# Changing an Antibody Fv Against a Rieske Domain Protein

The target was a Rieske domain-containing protein from Cytophagales: MTRQNFLKTCGATCLGAISLSTLLSSCKSVYYAQMPLLKGNTIEVSRKEFEIVSKKGDVTLRPFVLVEVKGQSFPIYLYRRSDTDYSAVLMKCSHQGNELNAHDGHLTCPAHGSEYDATGKVLEGPAEKSLTAYRVTADPQTIIIHIA

The starting Fv, with its heavy chain (HC) and light chain (LC) each numbered sequentially: VH: QVQLQQSDAELVKPGASVKISCKASGYTFTTRTIHWVKQKPEQGLEWIGYIDPDNGFLKYNEKFKGKATLTADKSSSTAYMQLNSLTSEDSAVYFCKMGIRGYWGQGTTLTVSS VL: DIVMTQSQKFMSTSLGNRVSVTCKASQNVQIFVAWFQQKPGQSPKTLIYSASSRASGVPDRFTGSGSGTDFTLTINNVQSEDLAEYFCQQRDELPFTFGGGTKLEIK

Folding the sequences together gives this model.
Amino acid sequence: MTRQNFLKTCGATCLGAISLSTLLSSCKSVYYAQMPLLKGNTIEVSRKEFEIVSKKGDVTLRPFVLVEVKGQSFPIYLYRRSDTDYSAVLMKCSHQGNELNAHDGHLTCPAHGSEYDATGKVLEGPAEKSLTAYRVTADPQTIIIHIA
Amino acid sequence: QVQLQQSDAELVKPGASVKISCKASGYTFTTRTIHWVKQKPEQGLEWIGYIDPDNGFLKYNEKFKGKATLTADKSSSTAYMQLNSLTSEDSAVYFCKMGIRGYWGQGTTLTVSS
Amino acid sequence: DIVMTQSQKFMSTSLGNRVSVTCKASQNVQIFVAWFQQKPGQSPKTLIYSASSRASGVPDRFTGSGSGTDFTLTINNVQSEDLAEYFCQQRDELPFTFGGGTKLEIK
């Protein structure tokens, strides 16, 4: 999974003739949820998908995870604002439909330079419309993305 | 026409707090983020953070967490930045900036003098 | 944090000349670079976003180019009103960061 996530992120960002060292310094490892569960019009994501456990057993939280499920053309950017407050946005650029690059609290479209915040609001054009956003409900163990 | 009108220059003592305002006009306030930027002579520009006045979402440059507090008031179309525990290092010109298309306020000069 | 380096702090030129202001990023920022102009005593003004897109009202003589780590603002046919300081800013990742600036003087 980690290698696969690395290749997905790096592949989309690293097209073209650049050196390996530039490629590695530019490619950021993004995490794809390993066990998203599609149930009709909802996707369930365990809160554990956000956990990073150190060798000492210390737990830190990822700021976001990407979610892919069957029948979905683009990943969902699931951003953690707090334990009970999440944003979920479709990673499809609202300008011309390209897949976005995901960063901590910042989404970028490499086609024409549109930028979005974690809630899908446009930070910089040429896009003028917000990203598709989904309602999210959460309890201490489970995050539910409502895709319909 | 789009305008961001900032509050007047401030002269304050170390340890005090100040609240700089940025009143927006000529567009729908909630459709754009408001960014804050610090400029010291010979030090260039530093991005402080932004606030989305529609939903309250905000991000800070980690360097300014605890120093700056960003708020927005929809009813008055005004964004605010409060700076706390002022020192001489906080003396600068502070700009507000609309997120899209780069409209900038005129700047607010803050002087922290003992 | 991504460091944006403008190695030329000062540049001097004559009216009608072509000048290039450069900016280097400490990592690949793709096309997510903006350029700003600040005339003496004024607030900054956005010139270029997304490396090469001119902001509204910016004359055609201002052009931006580059991607990845190396970016250039080119001013063709320099005019007297171009006396200003020019800053790049990366917008690929938070925090957004500015270059140190390049002051353009006109002889």
């Amino acid at each position: 999974m980690t290698r696969q996530n690395f290749l997905k992120t790096c592949g989309a960002t690293c097209l073209g003739a650049i050196s390996l060292s530039t490629l590695l310094s530019s490619c950021k490892s993004v995490y794809y949820a390993q066990m998203p569960l599609l149930k009709g019009n909802t996707i369930e994501v365990s809160r554990k998908e956000f956990e990073i456990v150190s060798k000492k057993g210390d737990v830190t939280l990822r700021p976001f995870v990407l979610v892919e499920v069957k029948g979905q053309s683009f990943p969902i950017y699931l951003y953690r604002r707090s334990d009970t407050d999440y944003s979920a946005v479709l990673m499809k650029c609202s300008h011309q439909g390209n897949e976005l690059n995901a960063h901590d609290g910042h989404l970028t479209c490499p086609a024409h330079g549109s930028e979005y915040d974690a809630t899908g609001k446009v930070l910089e054009g040429p896009a003028e419309k917000s990203l598709t956003a989904y309602r999210v409900t959460a309890d201490p163990q489970t995050i539910i993305i409502h895709i319909a | 026409q789009v305008q961001l009108q900032q509050s007047d220059a401030e002269l304050v003592k170390p340890g005090a707090s100040v609240k700089i305002s940025c009143k927006a006009s000529g567009y729908t306030f909630t459709t754009r983020t408001i960014h804050w930027v610090k400029q010291k002579p010979e030090q260039g520009l530093e991005w402080i953070g932004y606030i989305d006045p529609d939903n309250g979402f905000l991000k800070y440059n980690e360097k300014f967490k605890g120093k700056a507090t960003l708020t927005a008031d929809k009813s008055s179309s005004t964004a605010y930045m409060q700076l706390n525990s002022l020192t001489s290092e906080d003396s600068a010109v502070y700009f507000c900036k609309m997120g899209i298309r780069g409209y900038w306020g005129q700047g607010t000069t803050l002087t922290v003098s003992s | 944090d991504i460091v944006m380096t403008q190695s030329q702090k000062f540049m001097s030129t004559s009216l009608g000349n072509r000048v290039s202001v450069t900016c280097k990023a400490s990592q690949n920022v793709q096309i997510f670079v903006a350029w700003f102009q600040q005339k003496p005593g004024q607030s900054p003004k956005t010139l270029i976003y997304s490396a090469s897109s001119r902001a509204s009202g910016v004359p055609d003589r201002f052009t931006g180019s580059g991607s990845g780590t190396d970016f250039t603002l080119t001013i063709n046919n320099v005019q007297s009103e171009d006396l200003a300081e020019y800053f790049c800013q990366q917008r690929d990742e938070l925090p957004f960061t500015f270059g140190g600036g390049t002051k353009l003087e006109i002889k």

Every structure and effect on binding here was computed, not measured.

## HC Thr31 to Trp; LC Ile31 to Phe, Phe32 to Leu and Leu94 to Thr

HC Thr31 grazed target Lys121. LC Ile31 lay against target His112 and Gly113, LC Phe32 covered Thr108, Cys109, Pro110 and Gly113, and LC Leu94 met His106.

The changes were predicted to make the binder far less potent than the incumbent, the best design so far, which here was the starting Fv. No reliable pose emerged, so no single change could be blamed.

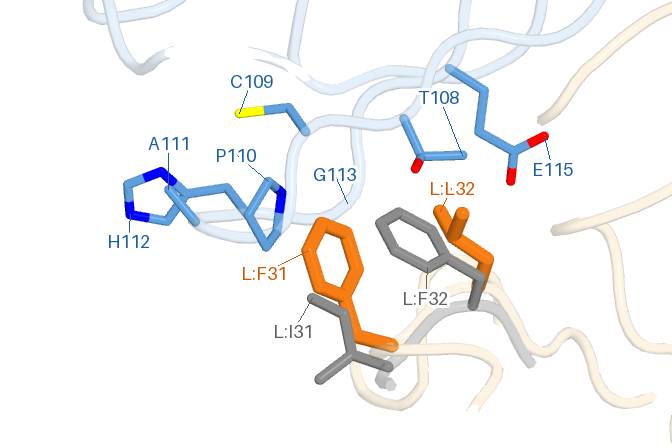
LC Phe32 to Leu and Ile31 to Phe, overlaid on the starting pose near target Thr108 to Gly113, with old side chains gray, new ones orange and target residues blue. Throughout, dashed lines are the polar contacts of just the one model drawn; a bond that most other predictions lack is treated as absent in the text.

## LC Phe32 to Tyr, Ser50 to Ile, Glu93 to Leu and Phe96 to Asp

LC Phe32 covered the patch around target Cys109, and LC Ser50 hydrogen-bonded to the backbone of His112 and Gly113. LC Glu93 paired with target Lys28 and touched His103, while LC Phe96 rested on His106.

Relative to the incumbent, predicted binding deteriorated sharply. The complex could not be placed with confidence. Removing a hydroxyl, a salt-bridging charge and an aromatic ring together may have cost too much.

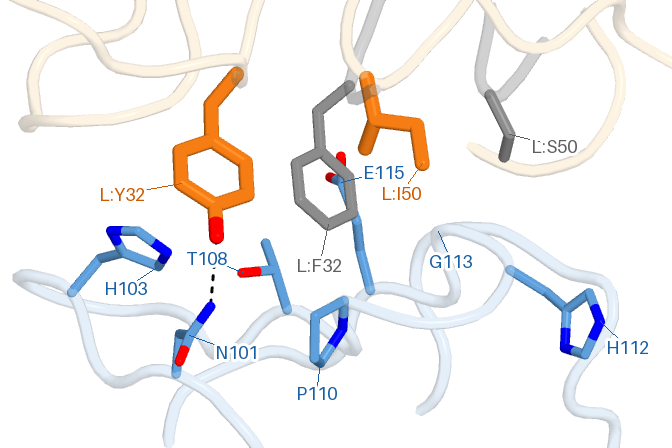
LC Phe32 to Tyr and Ser50 to Ile near target Thr108, Pro110, His112 and Gly113.

## HC His35 to Lys; LC Phe96 to Val

HC His35 brushed target Leu123, and LC Phe96 lay against target His106.

This mutant was computed to be a much worse binder, with no dependable pose. A charge beside a leucine or a smaller side chain at His106 could have been responsible.

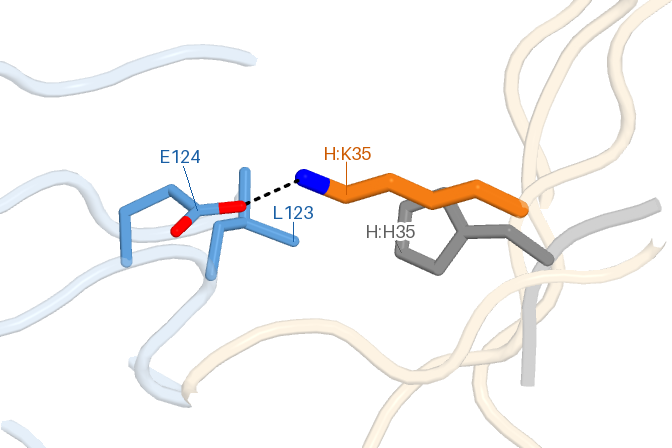
HC His35 to Lys near target Leu123 and Glu124.

## LC Arg91 to Tyr

LC Arg91, in CDR-L3, lay along target Glu115 and formed a salt bridge with it, while its backbone hydrogen-bonded to His106.

Against the incumbent, the prediction was far worse. This change alone left the pose uncertain, suggesting that Glu115 needed the long, positive side chain that a neutral ring could not imitate.

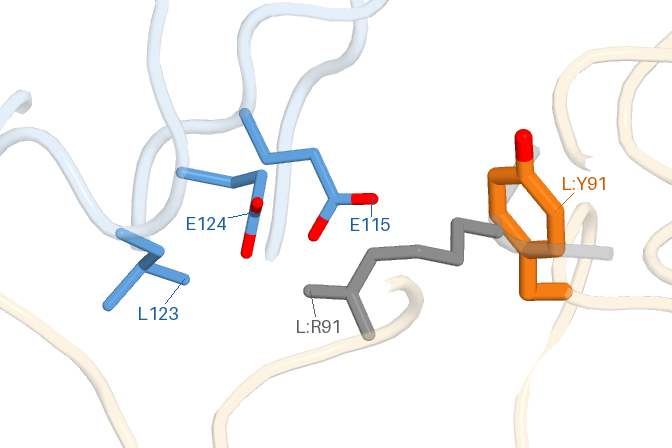
LC Arg91 to Tyr near target Glu115, Leu123 and Glu124.

## LC Asp92 to Tyr

LC Asp92, also in CDR-L3, only skimmed target His103, His106 and Thr108.

The mutant was predicted to bind better and became the incumbent. Tyr92 settled against His103, probably offering the histidine a broader surface than aspartate had. That apparently outweighed lost packing elsewhere, including HC Tyr50 with target Leu123 and LC Phe32 with Pro110.

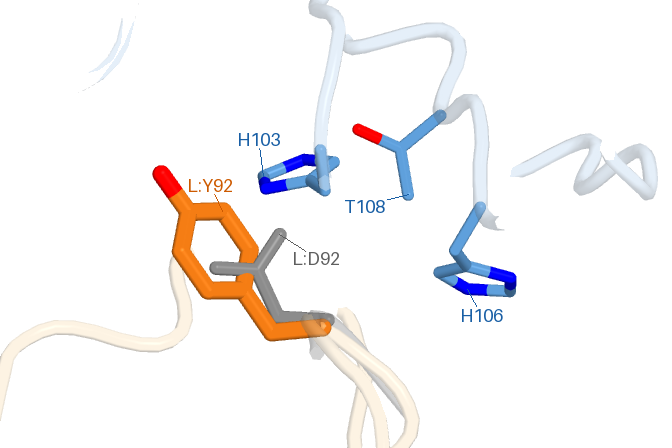
LC Asp92 to Tyr near target His103, His106 and Thr108.

## HC Asn55 to Ala

HC Asn55, in CDR-H2, hydrogen-bonded to target Thr119.

The change made no appreciable difference to modelled complex formation and was not kept. Ala55 merely brushed target Arg81, and HC Tyr50 regained Leu123. The hydrogen bond seemed dispensable.

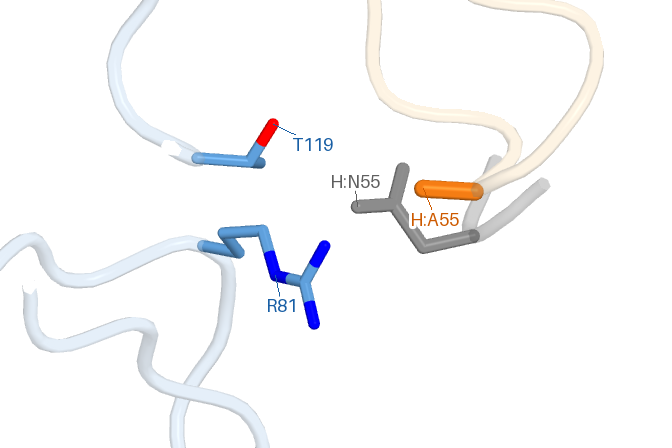
HC Asn55 to Ala near target Arg81 and Thr119.

## LC Phe32 to Tyr

In the incumbent, this CDR-L1 ring contacted target Thr108, Cys109, Gly113 and Glu115.

The added hydroxyl was predicted to render the binder less potent. Tyr32 hydrogen-bonded to the Cys109 backbone but left Glu115, and LC Leu94 lost target Gly105. The new bond may not have repaid the cost of desolvating a hydroxyl and disturbing the packing.

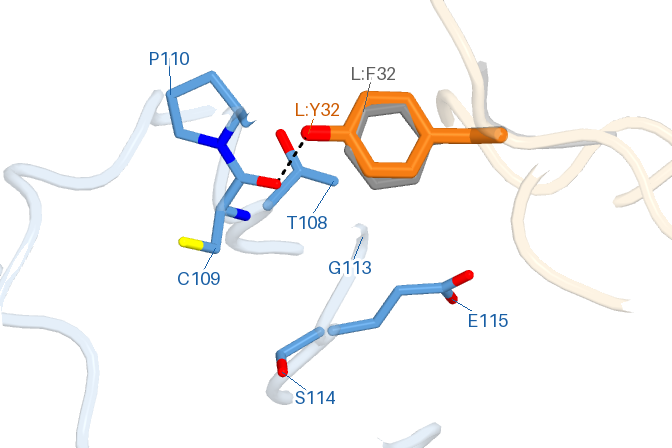
LC Phe32 to Tyr near target Thr108, Cys109, Gly113 and Glu115.

## HC Asp52 to Asn

HC Asp52, in CDR-H2, formed a salt bridge with target Lys121 but sat near the like charge of Asp117.

Predicted binding stayed about the same, and the incumbent remained. Asn52 hydrogen-bonded to Asp117 and still touched Lys121. Relief of repulsion plausibly balanced the lost salt bridge.

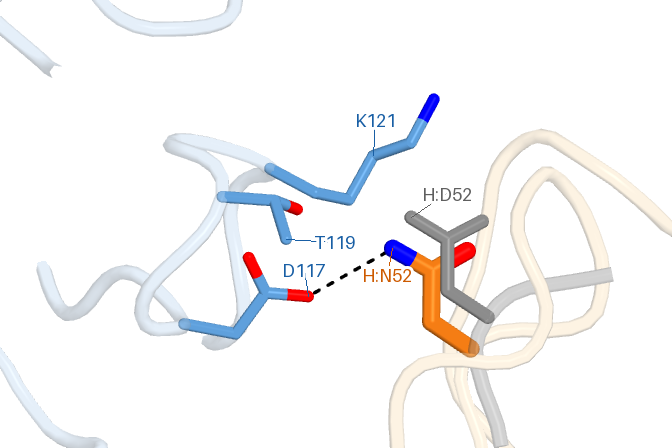
HC Asp52 to Asn near target Asp117, Thr119 and Lys121.

## HC Lys59 to Arg and Ile100 to Lys

HC Lys59 hydrogen-bonded to target Tyr79 and paired with Asp104. HC Ile100, in CDR-H3, only skirted target Val122 to Gly125 and Ala127.

The mutant was computed to be a far better binder, and both changes were carried forward. Arg59 kept the old interactions and added a hydrogen bond to the Asp104 backbone. Lys100 formed a main-chain hydrogen bond with target Leu123, bonded to the backbone of Gly125 and Ala127, and made a salt bridge with Glu128, as did HC Arg32. Long, positive hydrogen-bond donors probably suited these acidic loops, though neither change was tested alone.

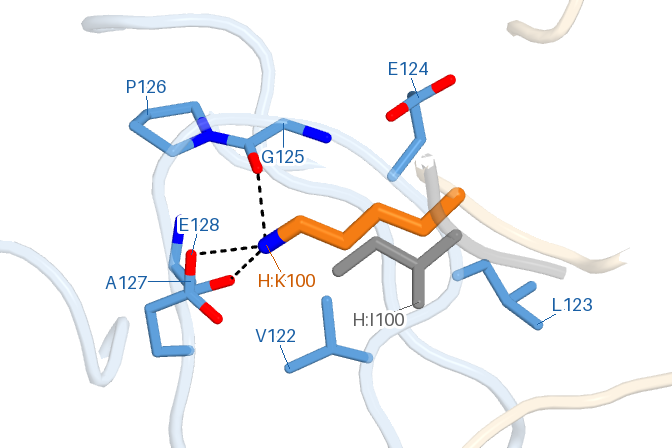
HC Ile100 to Lys beside target Val122 to Glu128.

## LC Ser52 to Lys

LC Ser52, in CDR-L2, had no persistent contact with the target.

The prediction matched the incumbent's, and the change was dropped. Lys52 found no steady partner either, presumably leaving its charge in solvent.

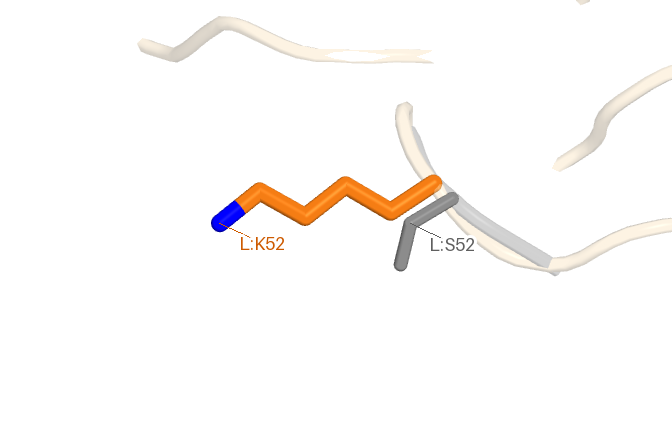
LC Ser52 to Lys, with no target residue close enough to draw.

## HC Lys100 to Pro; LC Phe32 to Tyr

HC Lys100 engaged the backbone of the target's Leu123 loop and the charge of Glu128. LC Phe32 covered target Thr108 to Pro110, Gly113 and Glu115.

The mutant was expected to bind far worse. Pro100 lay against Val122 to Glu124 but, lacking a charge or hydrogen-bond donor, replaced none of the polar interactions. Tyr32 reached the Cys109 backbone while losing Pro110 and Glu115. Tyrosine alone had already been unfavorable, so proline's share was uncertain.

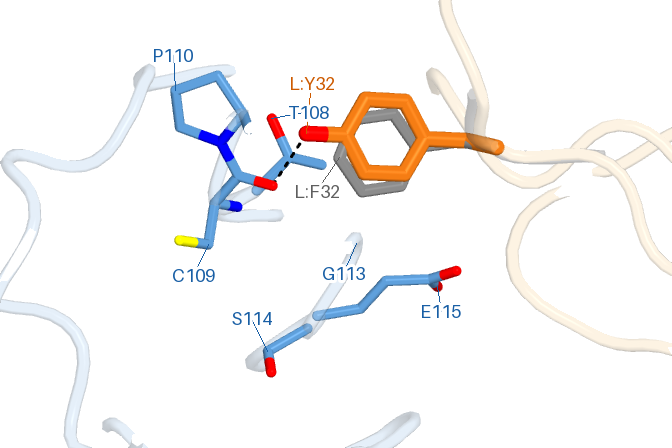
LC Phe32 to Tyr near target Cys109, Pro110 and Glu115.

## LC Tyr49 to Ala

LC Tyr49, a framework residue, rested against target Glu124 and Gly125.

Modelled complex formation was essentially unaffected, and the incumbent stood. Ala49 still touched Glu124, suggesting that the ring contributed little.

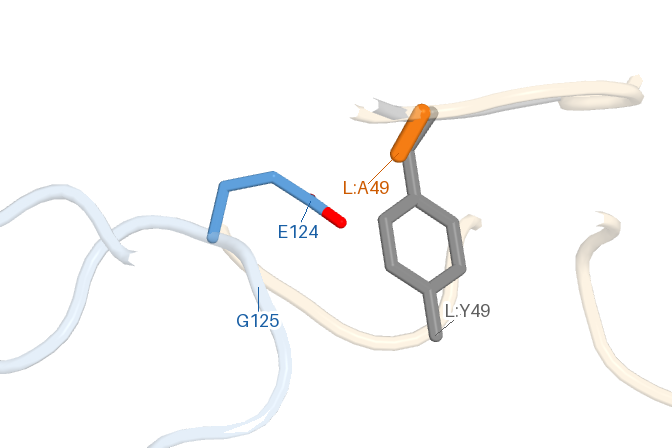
LC Tyr49 to Ala near target Glu124 and Gly125.

## HC Tyr50 to Val, Asp54 to Thr and Arg59 to Gln; LC Tyr49 to Ser

HC Tyr50 contacted target Asp117 and Leu123, HC Asp54 paired with Lys121, and HC Arg59 held Tyr79 and Asp104. LC Tyr49 met target Glu124 and Gly125.

The changes were predicted to leave the binder much less potent. Val50 made no steady contact, Thr54 traded its salt bridge for a hydrogen bond, and Gln59 kept only Tyr79. Ser49 retained Glu124, as the tolerated alanine had, so the HC changes were the likelier cause.

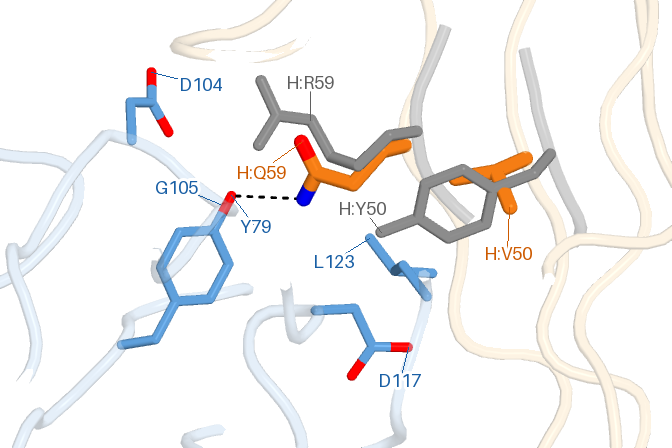
HC Arg59 to Gln and Tyr50 to Val near target Tyr79, Asp104, Asp117 and Leu123.

## HC Arg32 to Asp and Gly102 to Ser; LC Val29 to Ile and Ser53 to Asn

HC Arg32, in CDR-H1, formed a salt bridge with target Glu128. The other residues had no lasting target contacts.

Predicted binding improved, and this mutant became the incumbent. Asp32 lost the salt bridge, and among the new residues only LC Asn53 reached the target, grazing His112. HC Lys100 gained packing with target Val122 and Leu123 but lost its bond to Gly125. These contacts did not clearly explain the gain.

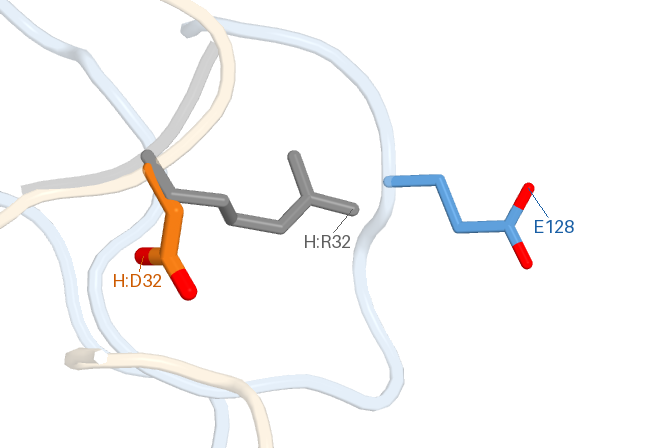
HC Arg32 to Asp near target Glu128.

## HC Thr30 to Asp and Asp52 to Ile; LC Phe32 to Tyr and Tyr49 to Pro

HC Thr30 brushed target Lys121, with which HC Asp52 paired near Asp117. LC Phe32 covered its usual patch, and LC Tyr49 touched target Glu124.

This was computed to be a far worse binder and was discarded. Asp30 found no steady partner, and Pro49 scarcely reached Glu124. Ile52 put hydrocarbon against Asp117 and Lys121, without the hydrogen bond that asparagine had offered. Tyr32 again bonded to the Cys109 backbone but lost packing. Several changes may have contributed.

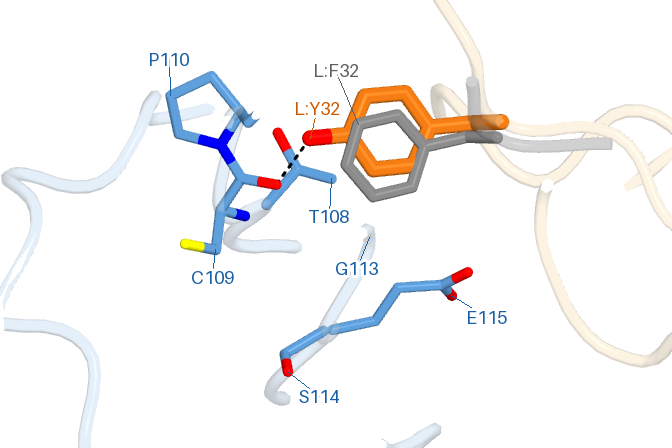
LC Phe32 to Tyr near target Thr108, Cys109, Pro110 and Glu115.

## The overall best design

The best design carried HC Arg32 to Asp, Lys59 to Arg, Ile100 to Lys and Gly102 to Ser, with LC Val29 to Ile, Ser53 to Asn and Asp92 to Tyr. It was predicted to bind far better than the starting Fv, through a confidently modelled interface.

Its sequence: VH: QVQLQQSDAELVKPGASVKISCKASGYTFTTDTIHWVKQKPEQGLEWIGYIDPDNGFLRYNEKFKGKATLTADKSSSTAYMQLNSLTSEDSAVYFCKMGKRSYWGQGTTLTVSS VL: DIVMTQSQKFMSTSLGNRVSVTCKASQNIQIFVAWFQQKPGQSPKTLIYSASNRASGVPDRFTGSGSGTDFTLTINNVQSEDLAEYFCQQRYELPFTFGGGTKLEIK

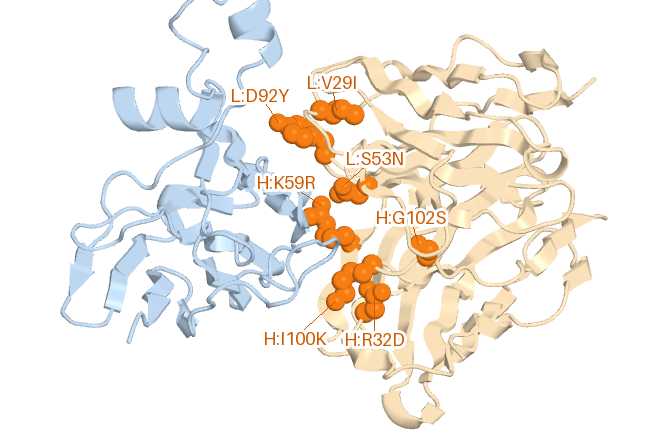
The final complex, with the target pale blue, the binder pale orange and changed side chains as orange spheres.

## What this target wanted

On the LC, the predictions favored positive Arg91 against target Glu115, aromatic Tyr92 against His103, and Phe32 over the Thr108 to Gly113 patch. On the HC, they favored the long, basic pair of Arg59 at target Asp104 and Lys100 along the Leu123 loop.

Supporting contacts, not tested singly, included HC Tyr50 and Phe57 as aromatic surfaces, LC Leu94 and Phe96 at target His106, and the acids HC Asp54 and LC Glu93 opposite target Lys121 and Lys28. HC position 52 accepted aspartate or asparagine, while HC Asn55, LC Tyr49 and LC Ser52 each tolerated a replacement.

The predictions argued against tyrosine at LC positions 91 and 32, and against removing several charged or aromatic contacts at once.